# Nanobody mutations against an HPt domain-containing protein

The target is an HPt domain-containing protein from Cytophagales.

Target sequence: MPENNHKNKSLIESLAELSKDDPAFRKEMDVLFIETLQEFMASFQQGMQQANLDTLSFAIHKIKFAVQIYGIQSLYNEAEKGRQLIQSKRQTPQIVQQMIANVGQLCQQQINQLKQQLGKA

Starting nanobody, numbered sequentially rather than by an antibody scheme: QVQLQESGGGLVQPGGSLRLSCIASGRIRGIVLLGWFRQVPGKERTFVSGIGTRRRRAYYVNSVKGRFTISRDRAKNTVYLQMNSLKPEDTAVYYCAAIGLFSPGSYWGQGTQVTVSS

A model of the two together, with the target as the first chain:
């Protein structure tokens, strides 16, 4: 029996239940996630600009759980494409800037949605 | 990373009280909740109580509201769960947990047994 899968599923379900039962907890998670996205945007930009695979891999790994909780697989996928571009060493300045913009836009769209929800409460 | 060390479990009669302690050490960054989960053998770990790291707000599952009180001593890096009016259904292994949004997402203590029995 995959006990680790059972624990992760139970944890995610417990967080979802707490968020449903207590809007104040949901707000605290959302505030932290906004900060997480802002930090990720900066780290991703830095890693892409410097062609630094360690920075990119660390940044992408760091947000993996949050992406799973919030269901934004497109952000993870786009960031991974950027890392793979740098790994291939086929990047140009134009492609690097486009990927920074793509990831930044996905992050900012999520941030804007979360801030709107926080403002309605 | 966060390291957690629990204490305070034991055997009590229905209506009795216990106080659980958890010493948290290491980097707290990215952690949204410090608190307690419990597990009955053969079942999943479930949330009991937690304290938010930003606003220090206390959260409780409905079944323990009014009976359990969570608190934090930041100077000692310790989280407490005061458990009053204990019922047989509170019998479980209690785990201290630090829950966050950065991978791996959670950190856990080794667990402490609480048994409520006449």
């Amino acid at each position: 029996m995959p006990e680790n899968n059972h624990k992760n599923k139970s944890l995610i379900e417990s967080l979802a239940e707490l968020s449903k039962d207590d809007p104040a907890f949901r707000k605290e998670m959302d505030v932290l996630f906004i900060e997480t996205l802002q930090e990720f945007m900066a780290s991703f930009q830095q890693g892409m600009q410097q062609a630094n695979l360690d920075t990119l891999s660390f940044a992408i790994h760091k947000i993996k759980f949050a992406v799973q909780i919030y269901g934004i697989q497109s952000l993870y996928n786009e960031a991974e494409k950027g890392r793979q571009l740098i790994q291939s060493k086929r990047q140009t300045p134009q492609i690097v800037q486009q990927m920074i913009a793509n990831v930044g836009q996905l992050c900012q769209q999520q941030i804007n949605q979360l801030k709107q929800q926080l403002g309605k409460a | 990373q966060v390291q957690l060390q629990e204490s305070g479990g034991g055997l009590v009669q229905p209506g009795g009280s216990l106080r659980l302690s958890c010493i948290a050490s290491g980097r707290i960054r990215g952690i949204v909740l410090l608190g307690w989960f419990r597990q009955v053998p053969g079942k999943e770990r479930t949330f009991v109580s937690g304290i938010g790291t930003r606003r220090r707000r206390a959260y409780y599952v409905n079944s323990v509201k009014g009976r359990f009180t969570i608190s934090r001593d930041r100077a000692k890096n310790t989280v407490y769960l005061q458990m009053n009016s204990l019922k047989p259904e509170d019998t479980a292994v209690y785990y201290c947990a630090a829950i966050g949004l950065f991978s791996p997402g959670s950190y856990w203590g080794q667990g402490t047994q609480v048994t409520v029995s006449s």

All structures and binding outcomes described here come from computation, not measurement.

1. The first design mutates the starting nanobody with R29N, I31W and V32H in CDR1 and G52R in CDR2. R29 forms a salt bridge with target E39, and V32 rests against target F25, E28, M29 and L32. I31 and G52 only graze target L32 and E28, respectively. The design is predicted to destabilize the complex greatly, and no reliable binding mode emerges. A polar histidine may suit the largely hydrophobic patch poorly, but any of the mutations could be responsible. The starting nanobody remains the parent sequence.

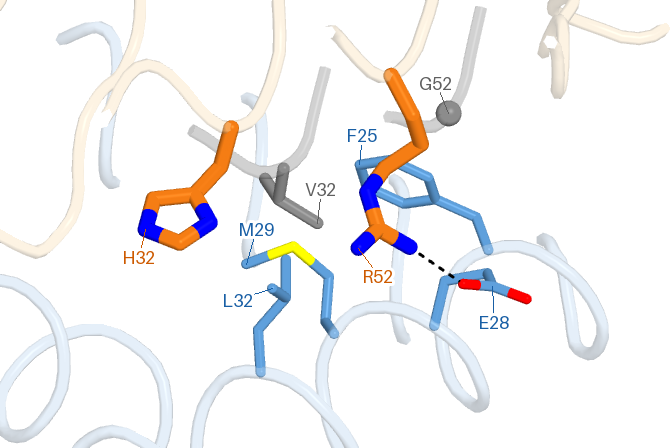
V32H and G52R with target F25, E28, M29 and L32; close-ups show old side chains in gray, new ones in orange and target residues in blue. In every panel, a dashed line is a polar contact in that particular model; only those that persist from model to model count as bonds in the text.

2. Y59L changes a CDR2 tyrosine that lies against target L18, D22 and F25 and hydrogen bonds to target E28. This mutation alone is predicted to destabilize the complex severely, leaving the nanobody's placement uncertain. Leucine is still hydrophobic, but it is shorter and has no hydroxyl, so the site probably needs tyrosine's broad ring, its hydrogen bond, or both.

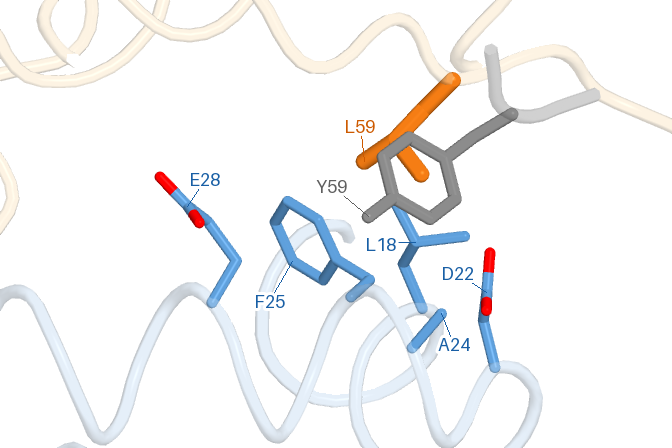
Y59L with target L18, D22, A24, F25 and E28.

3. This design combines L33F in CDR1, T53Y in CDR2, and G100Y and S103A in CDR3. Binder L33 contacts target F25, while T53 and G100 brush target E28 and F65, respectively. S103 lies against target H61 and hydrogen bonds to the backbone of target H61, K62 and F65. A large destabilization is predicted, with no dependable model of the complex. The added aromatic rings may crowd the interface, and alanine lacks serine's hydroxyl, but these effects cannot be separated.

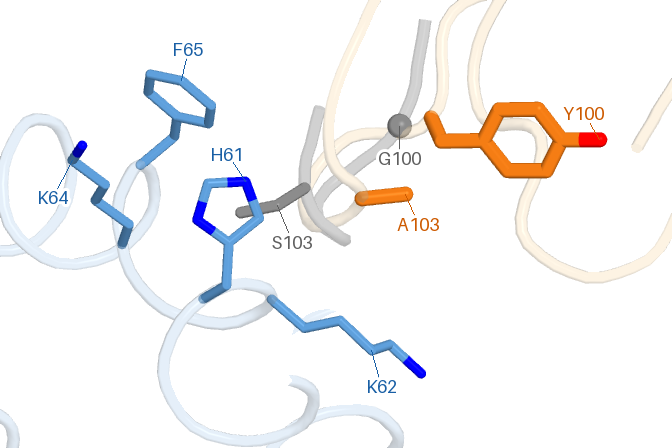
S103A and G100Y with target H61, K62, K64 and F65.

4. R29W is joined by G100L, S103T and S106G in CDR3. In the parent sequence, R29 pairs with target E39, S103 bonds to the target backbone around K62, and G100 and S106 lightly touch target F65 and L11, respectively. Together the mutations are predicted to destabilize the complex strongly. The new contacts cannot be modelled with confidence. Losing the salt bridge or crowding the CDR3 loop could explain the result.

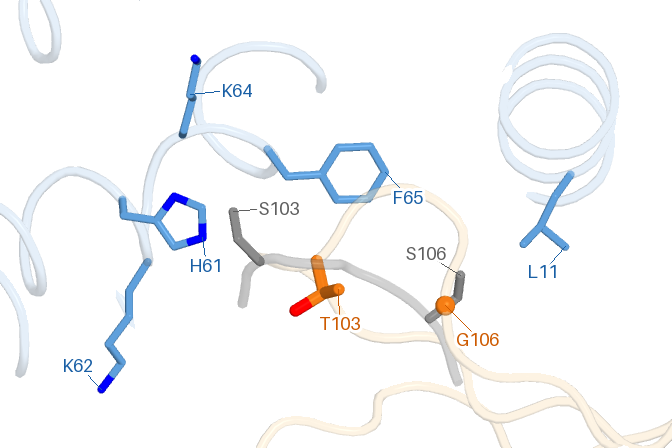
S103T and S106G with target L11, H61, K62, K64 and F65.

5. The mutations here are V32L, S103F, P104S and S106G. V32 sits on target F25, E28, M29 and L32, and S103 bonds to the backbone of target H61, K62 and F65. P104 has no consistent target contact, and S106 just reaches target L11. The design is predicted to stabilize the complex greatly and becomes the parent sequence. Binder L32 covers the same patch as valine did. F103 lies against target F58, H61 and K62, with its backbone bonded to those of target K62 and F65. S104 skims the target's N-terminal region and F65, while G106 makes no steady contact. More hydrophobic burial at positions 32 and 103 is a plausible cause, although no mutation is tested alone.

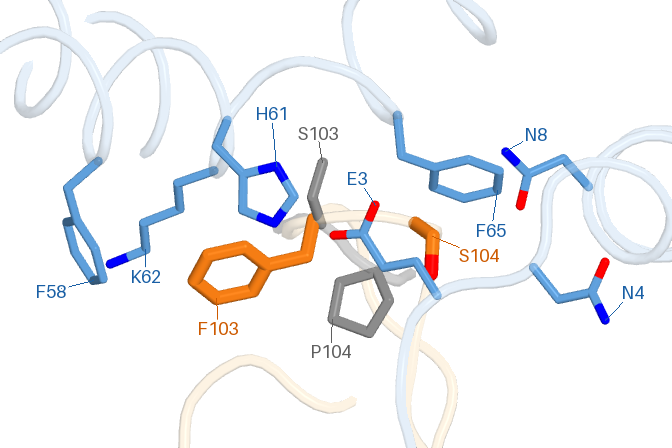
S103F and P104S with target E3, N4, N8, F58, H61, K62 and F65.

6. L101R, S104G and G105P all fall in CDR3. L101 nestles against target M29, L32 and F33 and shares a backbone hydrogen bond with target A66. S104 and G105 touch the target lightly, including at L11 and F65. The prediction is a large destabilization. The nanobody shifts: R101 keeps contact with target L32 and forms a salt bridge with target E35, but loses the other partners of leucine. P105 meets target F65, and F103 leaves target F58. The salt bridge apparently cannot make up for the disrupted hydrophobic fit.

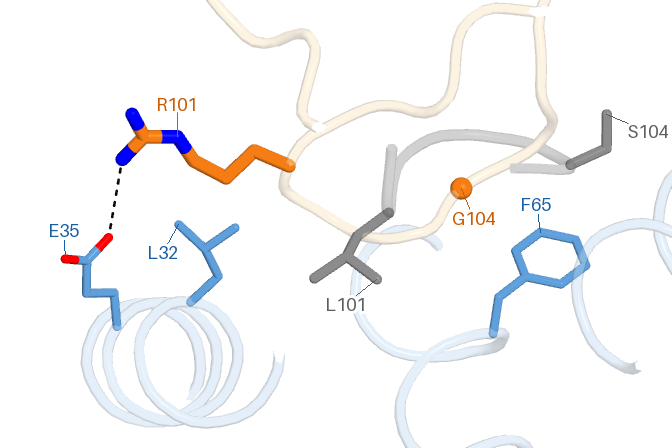
L101R and S104G with target L32, E35 and F65, with the old binder laid onto the new pose.

7. G105K replaces a CDR3 glycine that only grazes target L11 and F65. The single mutation is predicted to destabilize the complex greatly. K105 finds no steady partner, and nearby F103 loses its backbone hydrogen bonds to target K62 and F65. Glycine may permit a loop shape that other residues disfavor. A residue can therefore matter even when it hardly touches the target.

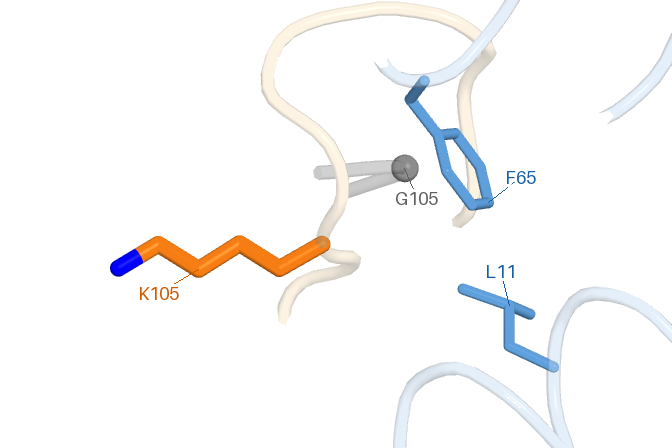
G105K with target L11 and F65.

8. This design pairs R54D in CDR2 with L101G and S104N in CDR3. In the parent sequence, R54 lightly touches target E28, V31, L32 and E35. L101 rests on target M29, L32 and F33, and S104 makes only glancing contacts. The combination is predicted to be strongly destabilizing, and it yields no trustworthy placement. Glycine removes leucine's hydrophobic side chain, while aspartate brings negative charge toward target glutamates. Either could contribute.

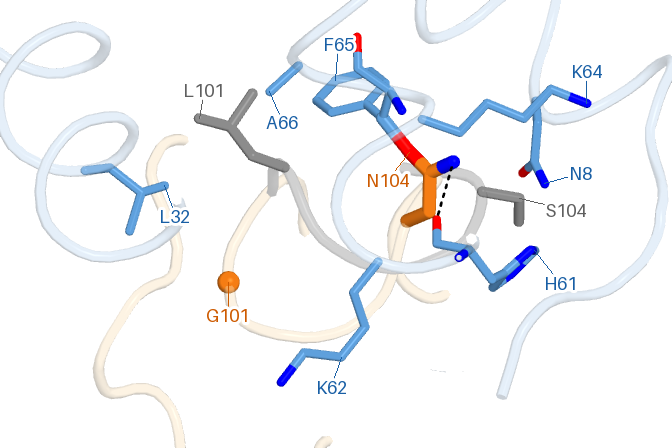
S104N and L101G with target N8, L32, H61, K62, K64, F65 and A66.

9. L32F and L33G in CDR1 accompany R55L in CDR2 and F102L in CDR3. Binder L32 covers target F25, E28, M29 and L32, and binder L33 brushes target L18 and F25. R55 forms a salt bridge with target D22 and contacts target A24 and E28, while F102 leans on target K62. These mutations are predicted to destabilize the complex severely. With the binding mode unresolved, the cause is unclear, though reshaping adjacent CDR1 residues may spoil the fit around target F25.

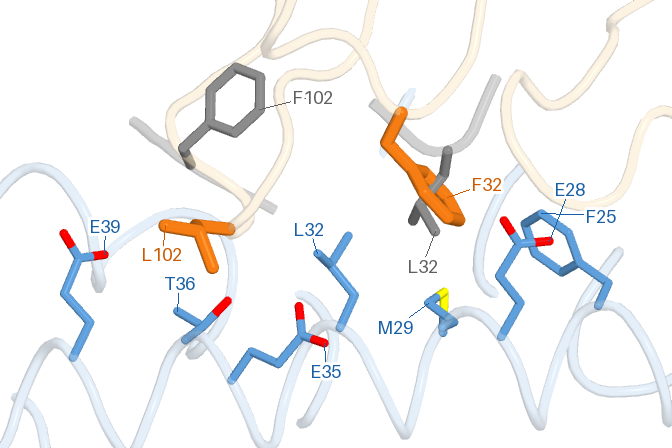
L32F and F102L with target F25, E28, M29, L32, E35, T36 and E39.

10. The mutations are L32A, R57L, I99T and F103L. Binder L32 sits on the patch around target F25 and M29, and R57 in CDR2 forms a salt bridge with target D22. In CDR3, I99 contacts target L11 and L15, and F103 contacts target F58, H61 and K62. A large loss of stability is predicted. In the shifted complex, A32 retains only target L32, L57 has no steady partner, and T99 and L103 make only faint contacts. Smaller side chains probably leave the hydrophobic surfaces poorly covered, and the lost salt bridge may add to the cost.

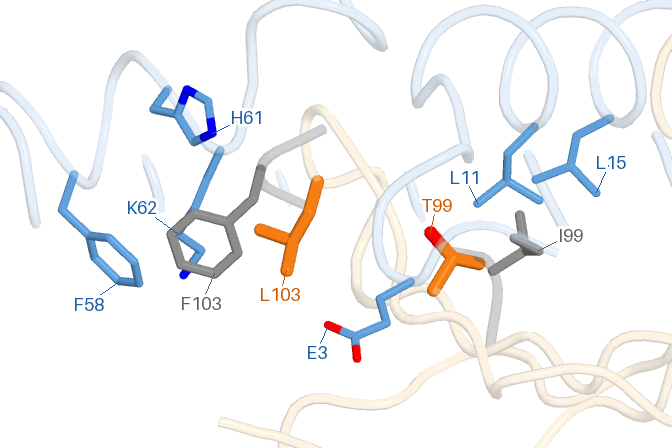
F103L and I99T with target E3, L11, L15, F58, H61 and K62.

11. L33E is combined with G100L, L101V and G105I. Binder L33 lightly touches target L18 and F25, both glycines graze target F65, and L101 lies against target M29, L32 and F33. The design is predicted to destabilize the complex greatly, and its structure is uncertain. It puts a charge near hydrophobic residues, shortens the side chain at 101 and replaces the glycine at 105. That last change could be enough, given design 7.

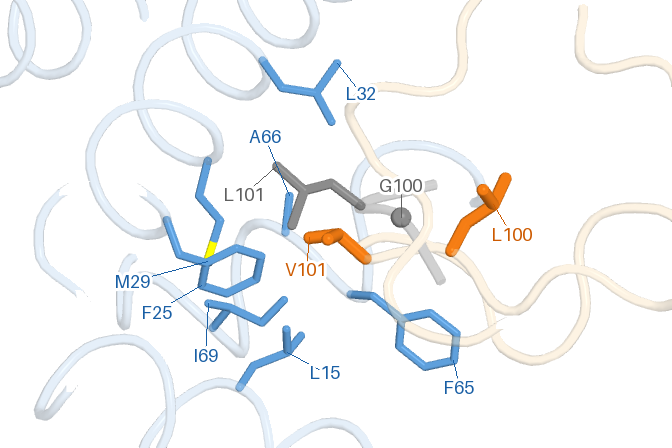
L101V and G100L with target L15, F25, M29, L32, F65, A66 and I69.

12. L101H alters only the leucine that contacts target M29, L32 and F33 and bonds to the backbone of target A66. The predicted result is a severe destabilization, with no reliable binding mode. Histidine is flatter and more polar than leucine, so it likely matches this hydrophobic site poorly. Here the loss can be assigned to position 101 itself.

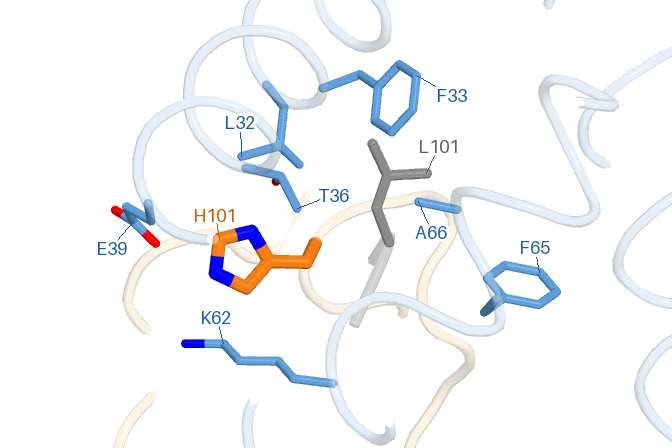
L101H, laid onto the earlier design's pose, with target L32, F33, T36, E39, K62, F65 and A66.

13. This design carries L32R, L101F and S104V. Binder L32 and L101 share target M29 and L32 as partners, and S104 skims the target's N-terminal region and F65. The mutations are predicted to destabilize the complex strongly, and the nanobody cannot be placed with confidence. Arginine would be costly to bury in the hydrophobic patch, and phenylalanine may be too bulky at 101, but neither explanation is tested separately.

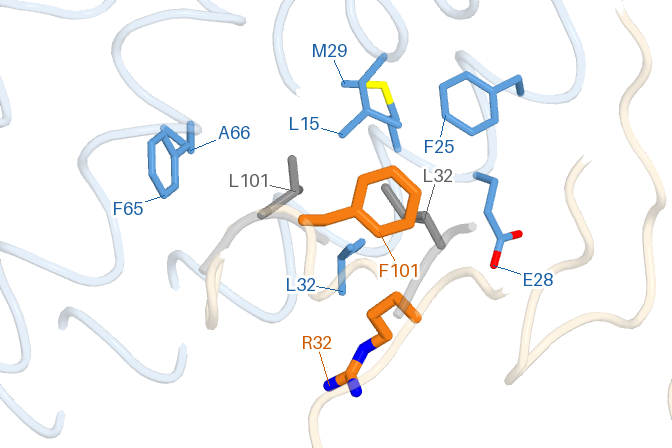
L101F and L32R with target L15, F25, E28, M29, L32, F65 and A66.

14. G30Y and L32F in CDR1 come with L101I and S104I in CDR3. G30 grazes target L32, binder L32 and L101 cover the surface from target F25 to F33, and S104 touches the target only lightly. The complex is predicted to be much less stable. The nanobody moves, F32 loses target F25, and I101 only brushes target L32. Y30 has no steady partner, I104 just reaches target P2, and F103 loses its backbone bond to target K62. Positions 32 and 101 remain hydrophobic, which suggests that shape matters too.

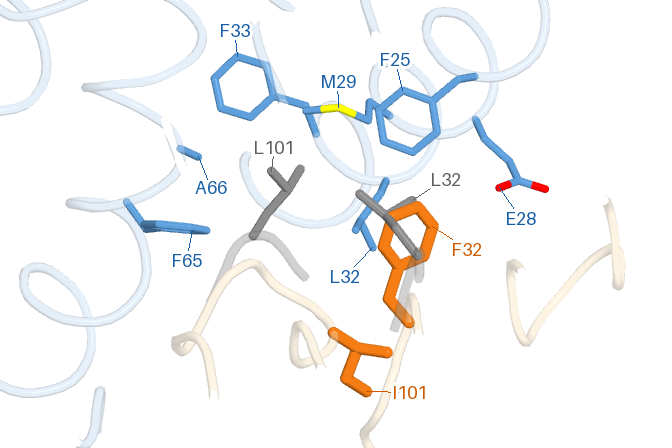
L32F and L101I with target F25, E28, M29, L32, F33, F65 and A66.

15. The mutations are G30Y, L32G, G100P and G105Y. Binder L32 rests on target F25, E28, M29 and L32. G30 lightly touches target L32, and G100 and G105 brush target F65. This set is predicted to destabilize the complex greatly. In the altered placement, G32 makes only weak contacts, Y30 grazes target E39, P100 has no steady partner, and Y105 meets target P2. R57 also loses its salt bridge with target D22. Removing the leucine side chain and restricting the CDR3 backbone are both plausible causes.

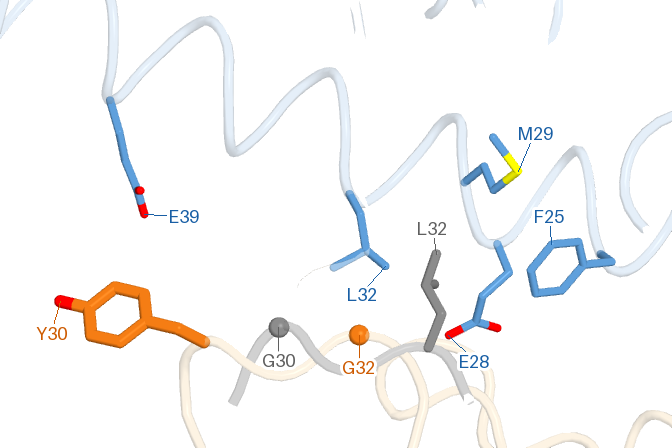
L32G and G30Y with target F25, E28, M29, L32 and E39.

16. F102I changes the CDR3 residue that leans on target K62. It is predicted to stabilize the complex, and the design becomes the parent sequence. I102 contacts the same lysine, so the contacts do not explain the gain. They do suggest that an aromatic ring is unnecessary here.

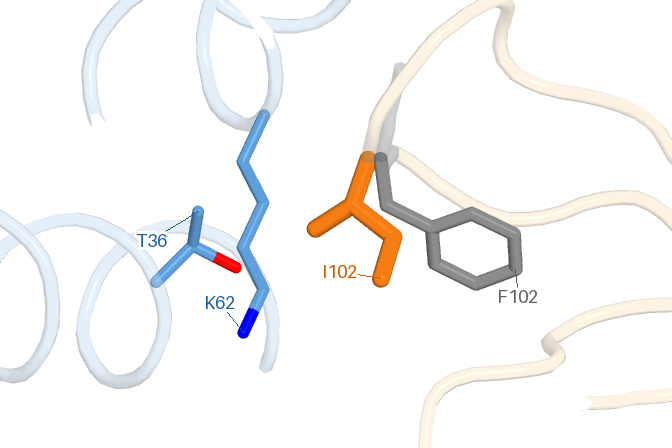
F102I with target T36 and K62.

17. T53N and R55S in CDR2 are combined with G100T in CDR3. In the parent sequence, T53 has no steady target contact, R55 forms salt bridges with target D22 and E28, and G100 grazes target L15 and F65. The mutations are predicted to stabilize the complex, and all are carried into the parent sequence. N53 and S55 make backbone hydrogen bonds to target E28, and S55 bonds to it through its side chain as well. T100 only brushes target F65. Short polar residues may hold the glutamate more precisely than a flexible arginine does, though the individual contributions are unknown.

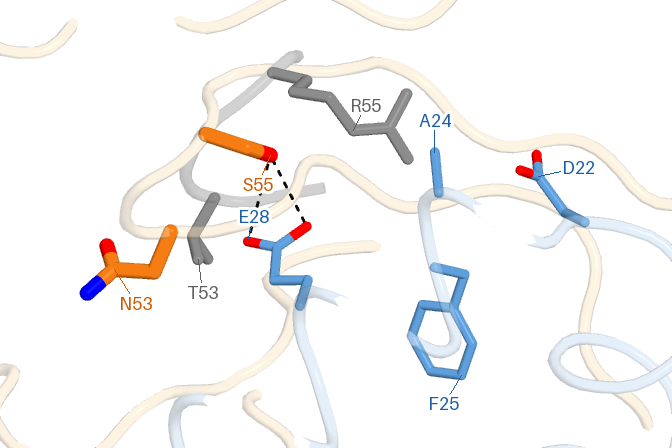
R55S and T53N with target D22, A24, F25 and E28.

18. This design introduces G30D, L32M, S55F and L101Y. G30 grazes target L32, S55 hydrogen bonds to target E28, and binder L32 and L101 cover the patch that includes target F25, M29, L32 and F33. A large destabilization is predicted. The nanobody shifts, leaving D30 without a steady partner, M32 against only target L32, and Y101 faintly touching target E39. F55 contacts target E28 without the hydrogen bonds. The design appears to give up both the hydrophobic fit and the polar anchoring of CDR2.

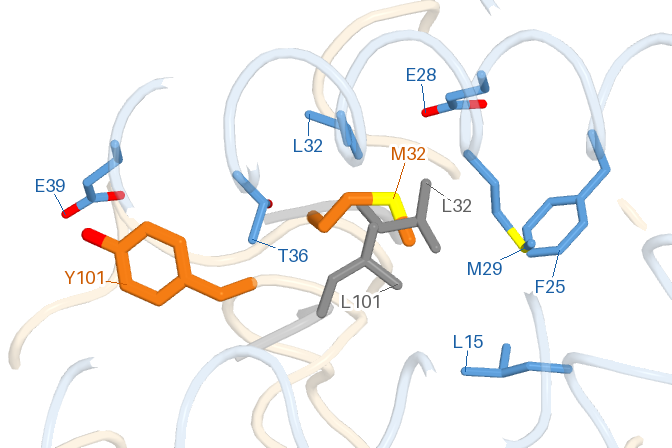
L101Y and L32M with target L15, F25, E28, M29, L32, T36 and E39.

Design 17 is the best overall. It carries V32L, T53N, R55S, G100T, F102I, S103F, P104S and S106G, and it is predicted to form a far more stable complex than the starting nanobody, with a confidently modelled interface.

Its sequence is: QVQLQESGGGLVQPGGSLRLSCIASGRIRGILLLGWFRQVPGKERTFVSGIGNRSRRAYYVNSVKGRFTISRDRAKNTVYLQMNSLKPEDTAVYYCAAITLIFSGGYWGQGTQVTVSS

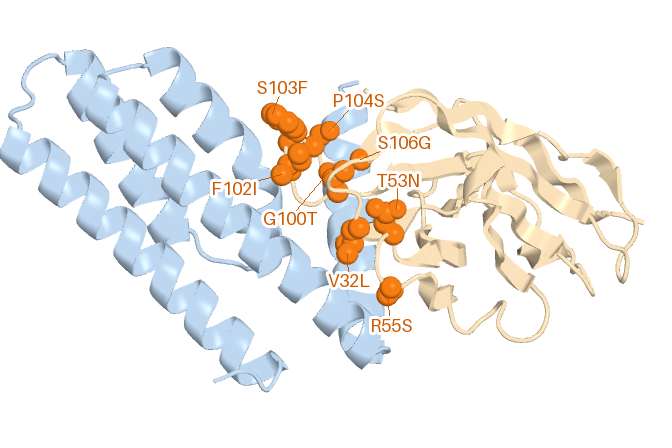
The whole final complex, with the target in pale blue, the binder in pale orange and side chains that differ from the start as orange spheres.

The predictions favor a binder that covers the hydrophobic faces of the target's helices with closely fitting side chains. Leucines at binder positions 32 and 101 cover target F25, M29, L32 and F33, and I99 covers target L11 and L15. F103 lies against target F58, H61 and K62, and isoleucine is preferred to phenylalanine at 102. The backbones of L101 and F103 hydrogen bond to those of target A66 and K62, respectively. Framework residues F37 and F47 extend the hydrophobic contact to target L11 and L18.

On the acidic part of the site, the predictions favor hydrogen bonds to target E28 from N53, S55 and Y59, with R54 pairing with target E35. The clearest changes to avoid, each tested alone, are leucine in place of Y59, histidine in place of L101 and lysine in place of G105. Every other replacement of binder L32, L101 or G105 also appears in a design predicted to be much less stable, though always alongside other mutations. The predictions thus favor keeping both leucines, the tyrosine and the glycine, and keeping charge away from the hydrophobic patch.